Nanobody substitutions against a bacterial HPt domain

A histidine on one of the helices is the signature residue of this site on the target, a bacterial HPt domain-containing protein. HPt domains use such a histidine to relay phosphoryl groups in signalling. The binder is a nanobody (VHH). Nothing here is measured in the lab: structures and binding outcomes alike are computed predictions.

Target sequence: MASLSSEPRITAPALDRPIDLVHLSRVAFGDRALEREVLGLFMRQSAIQLDRLKGARTAQTFGVAAHTLKGSALGIGAQHVAIIAAEAEALAGQHDTAEAFEVLARLEARVAESHLYISQLLAGGH

Starting nanobody: QVQLQESGGGLVQPGGSLRLSCAASGFTVRFASIGWFRQAPGKEREFVAASSGLAGTTNYADSVKGRFTISTDNAKNTVYLQMNSLNSGDTAVYYCAANLLGYEASPDEDYYDYWGQGTQVTVSS

Folding the sequences together gives this model.
Amino acid sequence: MASLSSEPRITAPALDRPIDLVHLSRVAFGDRALEREVLGLFMRQSAIQLDRLKGARTAQTFGVAAHTLKGSALGIGAQHVAIIAAEAEALAGQHDTAEAFEVLARLEARVAESHLYISQLLAGGH
Amino acid sequence: QVQLQESGGGLVQPGGSLRLSCAASGFTVRFASIGWFRQAPGKEREFVAASSGLAGTTNYADSVKGRFTISTDNAKNTVYLQMNSLNSGDTAVYYCAANLLGYEASPDEDYYDYWGQGTQVTVSS
Repeated sequence: MASLSSEPRITAPALDRPIDLVHLSRVAFGDRALEREVLGLFMRQSAIQLDRLKGARTAQTFGVAAHTLKGSALGIGAQHVAIIAAEAEALAGQHDTAEAFEVLARLEARVAESHLYISQLLAGGH
Repeated sequence: QVQLQESGGGLVQPGGSLRLSCAASGFTVRFASIGWFRQAPGKEREFVAASSGLAGTTNYADSVKGRFTISTDNAKNTVYLQMNSLNSGDTAVYYCAANLLGYEASPDEDYYDYWGQGTQVTVSS
């Protein structure tokens, strides 16, 4: 179930954000302190995995890092990151190609987007 | 600082039980993948059990299925490994390991970024 349109569900505007805030609230049980903690964990984890992807010398290393980032992103509602991480995972056998470098550039942009959005949420204090 | 501290190891008779604890600090186990691994003298470290807080899943090595149970106390930020029906093949140093935001109860050591120092379990013959 990738689409949000088949059941009673979150409105379409939530899909334009780097983090699906309804999903985040669900993961954190509506607890603000837990929301802040999981957002911080994602910033740390996504940075680690992005560095591993950029430094990967084998299909195995690239694939594990992409897989890990995809899972973390899906888990907290970082849909933009999850989409591109899935593309990167599919390219693990081609990790040292122009196509892979292009996907990594797009992934880096989405991770940066999510980090900026998260920083704004954490600074807002609400 | 992320830290994992195992406890609860010791000497036990065959058929006995022990409960290991993995107390975490610097992150919440609620969103983590936590794995238990063990290493007997002269052998490679091997997977025992794992859980993913995000996915709500668990995974067990075939050699421990039905005898060991992984569980989590989010309030204490601690993961447990209940070990029943112990035999000499269970003698090892047991390690807990963490992926801070993990969507998989992975048996792969490379999935985990942080490791505890280990606790010794000895099943007397």

Numbering runs sequentially along each chain, without an antibody scheme. The histidine is the target's His67. In the starting model, the nanobody's CDR1 lies against target Leu34, Glu37, Val38 and Leu41, and CDR2 touches Gly75. CDR3 covers target residues from Leu41 to Arg52 and from His67 to Ile76. Each trial makes one substitution in the nanobody and is compared with the current lead, initially the starting design.

F31L, in CDR1, is predicted to bind about as well as the starting design, which stays the lead. Phe31 rests against the target's Leu34, Val38 and Leu41. Leucine keeps Leu34 and Val38 and trades Leu41 for Glu37, with small gains and losses elsewhere. This greasy patch apparently accepts an aliphatic side chain in place of a ring.

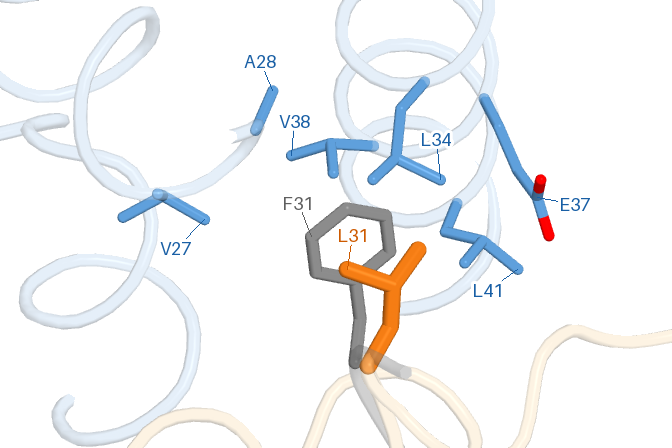
F31L near target Leu34, Glu37, Val38 and Leu41, with the old side chain gray, the new one orange and target residues blue. The close-ups each come from a single predicted structure, whose polar contacts are dashed; the text goes by what most predictions agree on, which may be fewer bonds.

T28K, also in CDR1, gives a poorer predicted binder and is dropped. Threonine and lysine both lie against the target's Glu37, but lysine forms no salt bridge with it, and the nanobody's Leu101 loses touch with target Gln45. An opposite charge nearby does not guarantee a useful pairing.

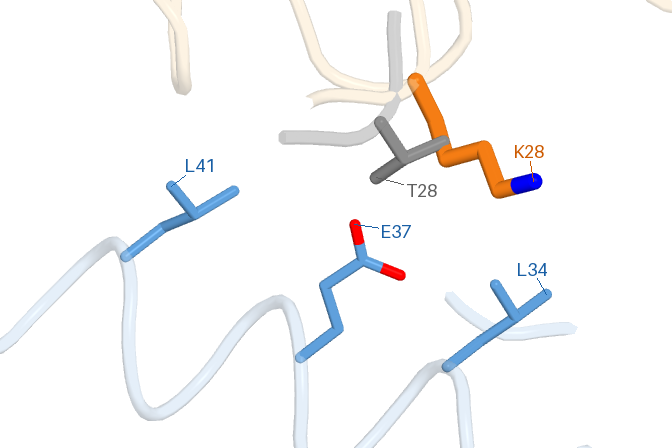
T28K beside target Leu34, Glu37 and Leu41.

E109P, in CDR3, is predicted to bind better and becomes the current lead. Neither glutamate nor proline makes a lasting contact with the target, so the contacts do not explain the gain. Proline restricts the backbone and may steady the long loop in a useful shape.

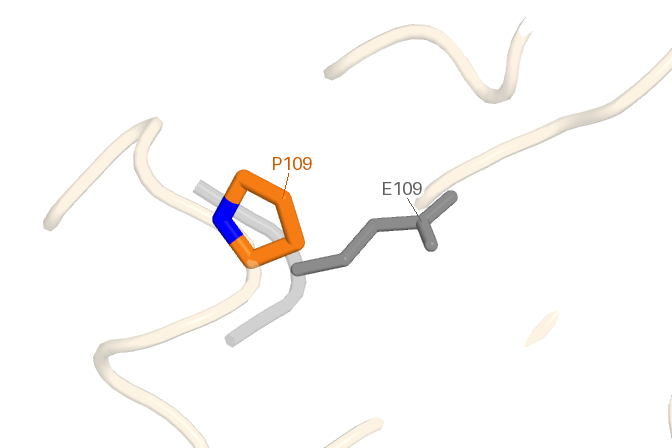
E109P, with no target residue close enough to be drawn.

With D108G, one position earlier, predicted binding is essentially unchanged, and the substitution is not kept. Asp108 only grazes the target's Gln60 and Val64, and glycine has no regular contact. Elsewhere the nanobody loses hydrogen bonds to target Arg44 and Gln45 but picks up packing against Glu37, Gln45 and Leu74, changes that may offset each other.

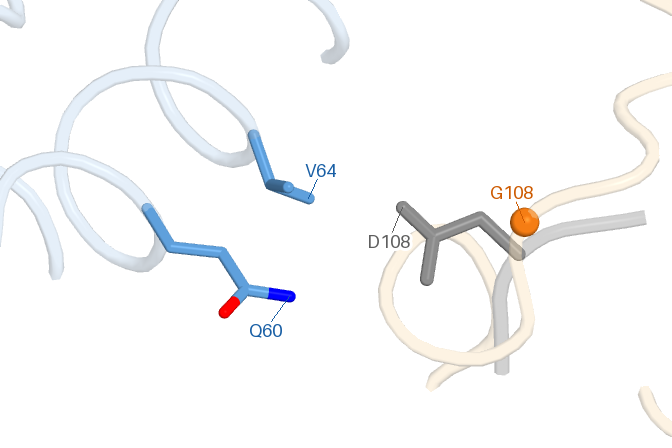
D108G near target Gln60 and Val64.

L101I, in CDR3, is expected neither to help nor to hurt, so leucine stays. Leu101 sits among the target's Leu41, Phe42, Gln45, Ser72 and Ile76, with a backbone hydrogen bond to Ser72. Isoleucine keeps all of this except the Gln45 contact, although a few contacts elsewhere lapse. The largely hydrophobic pocket seems to accept either isomer.

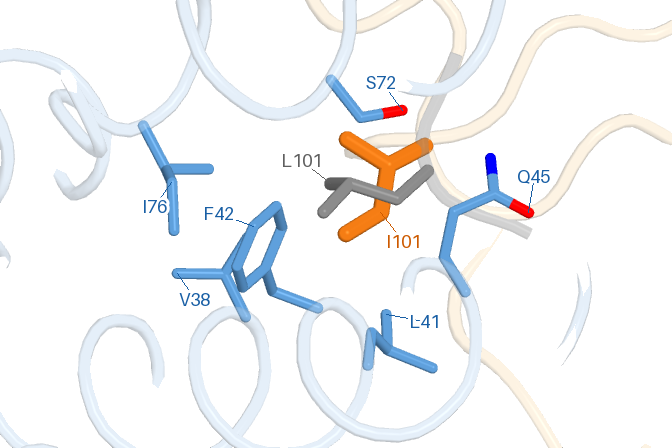
L101I among target Leu41, Phe42, Gln45, Ser72 and Ile76.

L100E, next door in CDR3, is predicted to bind about as well as the current lead and is set aside. Leu100 leans on the target's Arg44. Glutamate forms a salt bridge with that arginine, hydrogen-bonds to Gln45 and touches Leu41. However, the nanobody's Gly26, Asn99 and Asp110 lose their bonds to target Arg44, Gln45 and Arg52, respectively, so the new bonds may simply replace old ones.

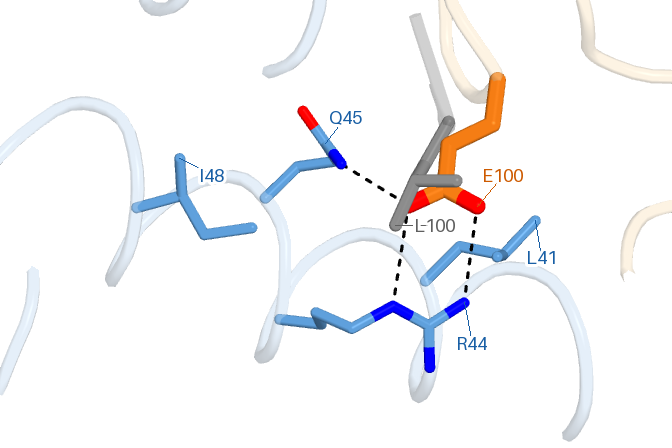
L100E beside target Leu41, Arg44, Gln45 and Ile48.

L100D likewise leaves predicted binding about level and is not carried forward. Where leucine merely rests on target Arg44, the shorter acid also makes the salt bridge, bonds to Gln45 and touches Leu41. Later CDR3 residues lose contacts with the target's Ile48, Gln49 and Arg52. Again, a local gain appears to be paid for elsewhere.

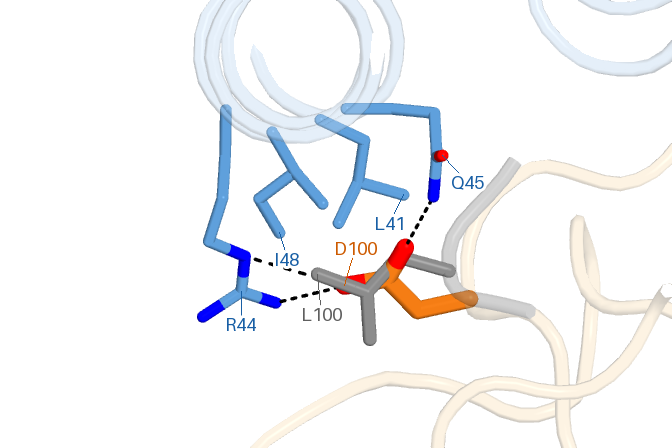
L100D beside target Leu41, Arg44, Gln45 and Ile48.

F31K is predicted to bind far worse and is discarded. In the current lead, Phe31 of CDR1 covers the target's Val27, Leu34, Val38 and Leu41. The lysine variant cannot be placed reliably on the target, so its contacts are unknown. Since leucine is tolerated here, the likely problem is putting a charge against a nonpolar surface.

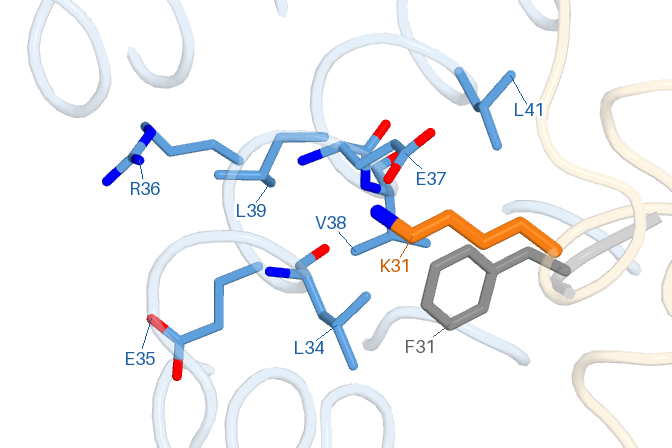
F31K, laid onto the earlier design's pose, near target Leu34, Glu37, Val38 and Leu41.

E104R, in CDR3, is expected to hurt, and glutamate is retained. Glu104 hydrogen-bonds to the target's His67. Arginine also bonds to the histidine and lies against it as well, so lost contacts do not account for the result. Its positive charge or greater bulk may suit this spot less well.

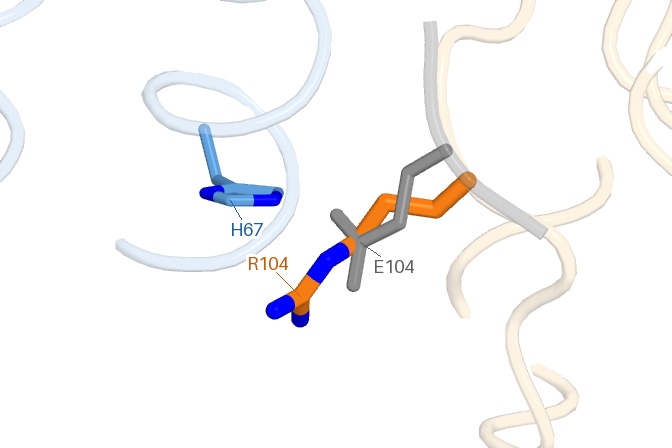
E104R next to target His67.

L100P makes a much poorer predicted binder and is left behind. Leucine contacts the target's Arg44, whereas the proline variant yields no dependable model of the complex. Both acids are tolerated here, so losing leucine is unlikely to be the cause in itself. Proline removes a backbone NH and may distort CDR3 right beside Leu101.

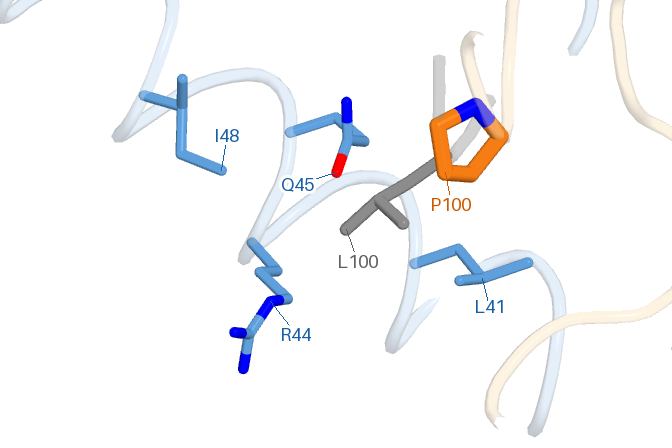
L100P near target Leu41, Arg44, Gln45 and Ile48.

L101T is predicted to bind much worse, and the lead is unchanged. Leucine fills the pocket lined by the target's Leu41, Phe42 and Ile76, but with threonine the position of the nanobody is uncertain. Isoleucine branches at the same carbon and is tolerated, which points to threonine's smaller size or polar hydroxyl as the trouble.

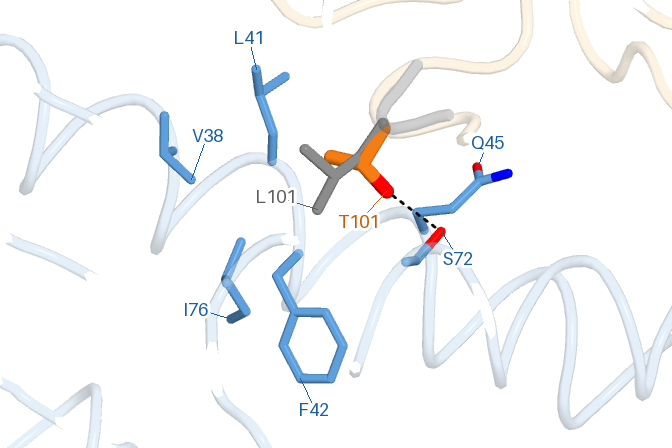
L101T among target Leu41, Phe42, Gln45, Ser72 and Ile76.

T28S, back in CDR1, is a poorer predicted binder than the current lead and is not adopted. Serine exchanges threonine's packing against target Glu37 for a hydrogen bond to it, while the nanobody's Leu100 loses contact with target Arg44. With lysine also unfavorable, threonine's compact, branched shape may matter more here than polar pairing.

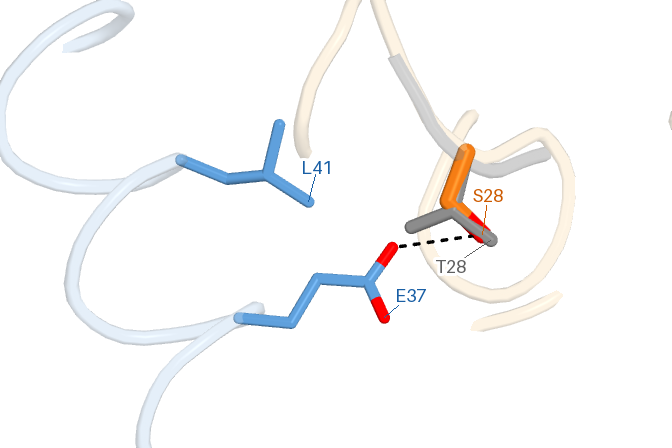
T28S beside target Glu37 and Leu41.

D110E, in CDR3, is expected to help and joins E109P in the current lead. Asp110 hydrogen-bonds to the target's Gln60, touches Val64 and bonds to Arg52 through its backbone. Glutamate keeps Val64 and bonds to Thr61 instead of Gln60 and Arg52. The extra methylene may let the acid sit more comfortably, though the contacts alone show no clear advantage.

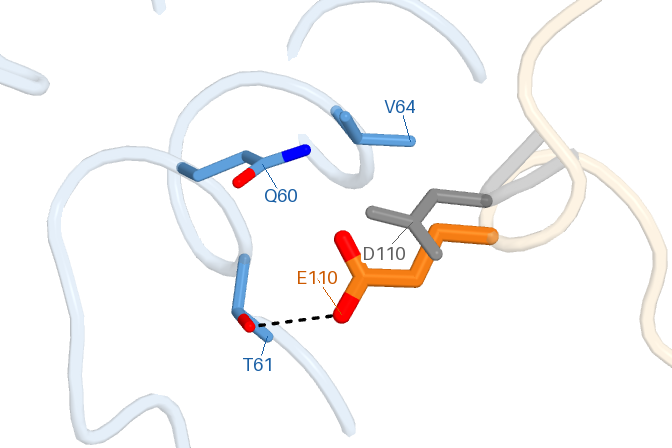
D110E near target Gln60, Thr61 and Val64.

D108N is predicted to bind far better and is carried forward. Aspartate and asparagine both just brush the target's Gln60 and Val64, so the contacts offer no explanation. Removing a charge near the nanobody's Glu110 could help, but glycine also removes it and brings no gain in an earlier lead. Asparagine may relieve repulsion while preserving a loop shape that glycine loosens.

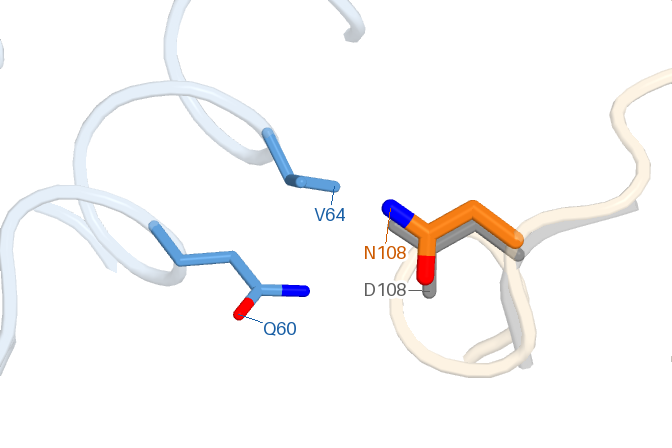
D108N near target Gln60 and Val64.

E104D makes no clear difference to predicted binding, so glutamate stays. The shorter acid keeps the hydrogen bond to the target's His67, and the nanobody's Tyr111 gains a contact with target Val64. Taken with the arginine result, this suggests that either acid suits the histidine.

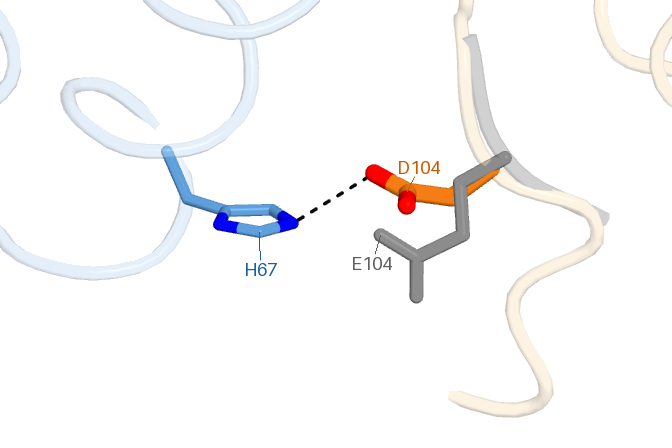
E104D next to target His67.

Y103A, in CDR3, gives a better predicted binder, which takes over as the current lead. Tyr103 lies across the target's Gly71 and Gly75, while alanine touches only Gly71. Glycines leave the helix backbone exposed, and a small side chain may let the loop settle against it more easily. Less contact need not mean weaker predicted binding.

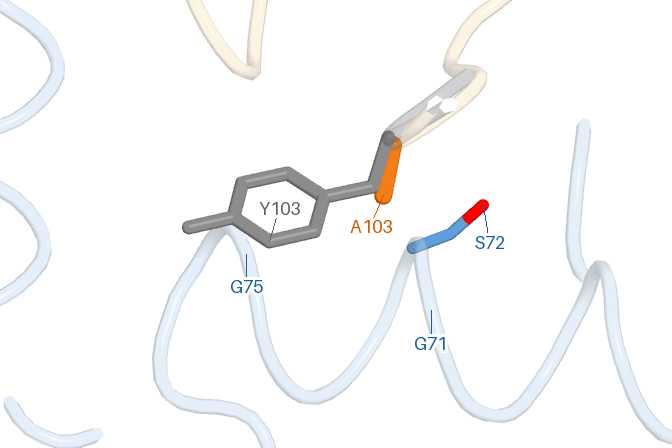
Y103A over target Gly71, Ser72 and Gly75.

L100V is expected to hurt badly and is rejected. Valine touches the target's Leu41 in place of Arg44. The nanobody's Leu101 loses a backbone hydrogen bond to target Gln45, and its Glu110 comes away from target Val64. Leucine, glutamate and aspartate all reach Arg44 and are unbranched next to the backbone, so valine may both miss the arginine and crowd the loop.

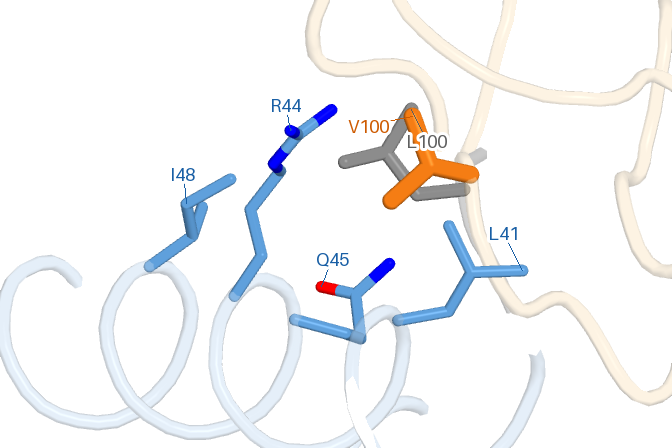
L100V beside target Leu41, Arg44, Gln45 and Ile48.

L101N is predicted to bind far worse, and leucine is kept. Asparagine touches the same target residues, Leu41, Phe42, Gln45 and Ser72, and retains the backbone bond to Ser72 while losing the one to Gln45. The nanobody's Thr28 gains contact with target Glu37. Burying a polar amide in this pocket is probably costly, consistent with the threonine result.

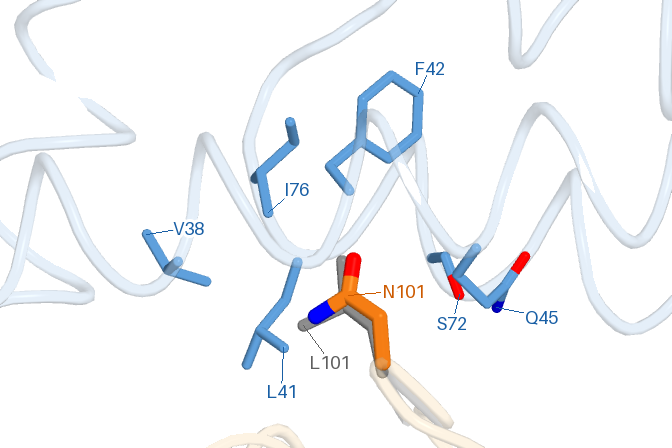
L101N among target Leu41, Phe42, Gln45, Ser72 and Ile76.

The best design overall carries Y103A, D108N, E109P and D110E, all in CDR3. It is a far better predicted binder than the starting nanobody, and its interface is modelled with confidence. In this model, Glu110 rests against target Gln60 and Val64 and makes the backbone bond to Arg52, with no bond to Thr61.

Final nanobody: QVQLQESGGGLVQPGGSLRLSCAASGFTVRFASIGWFRQAPGKEREFVAASSGLAGTTNYADSVKGRFTISTDNAKNTVYLQMNSLNSGDTAVYYCAANLLGAEASPNPEYYDYWGQGTQVTVSS

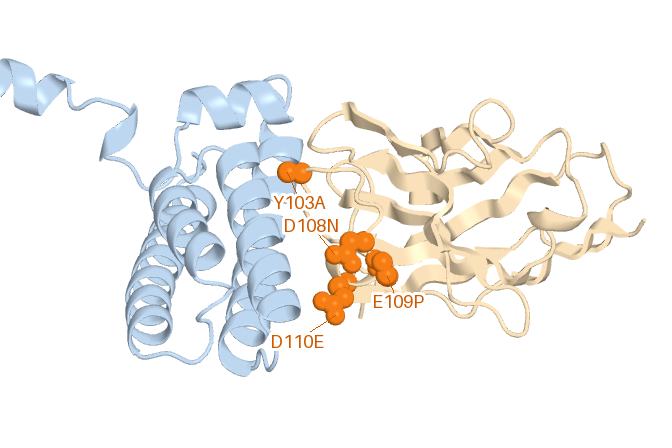
The final complex, with the target pale blue, the nanobody pale orange and side chains that differ from the start as orange spheres.

For this target, the predictions favor hydrophobic side chains at the nanobody's two apparent anchors. Position 101 takes leucine or isoleucine against target Leu41 and Phe42, with its backbone bonded to Ser72. Position 31 takes phenylalanine or leucine on the target's Leu34 and Val38 patch. Threonine or asparagine at 101 and lysine at 31 are strongly disfavored.

Around those anchors, the predictions favor leucine or an acid at 100, facing target Arg44, and an acid at 104, facing His67. Alanine is preferred to tyrosine at 103, over target Gly71, and threonine is the best option tried at 28. Proline or valine at 100, arginine at 104, and lysine or serine at 28 are the choices to avoid. Further along CDR3, the models prefer Asn108, Pro109 and Glu110, possibly for their effect on loop shape. The final model also pairs the nanobody's Asn99 with target Gln45, Tyr111 with Thr68, Asp113 with Gln49 and Arg52, and Tyr114 with Ile48, although no substitution tests how much these contribute.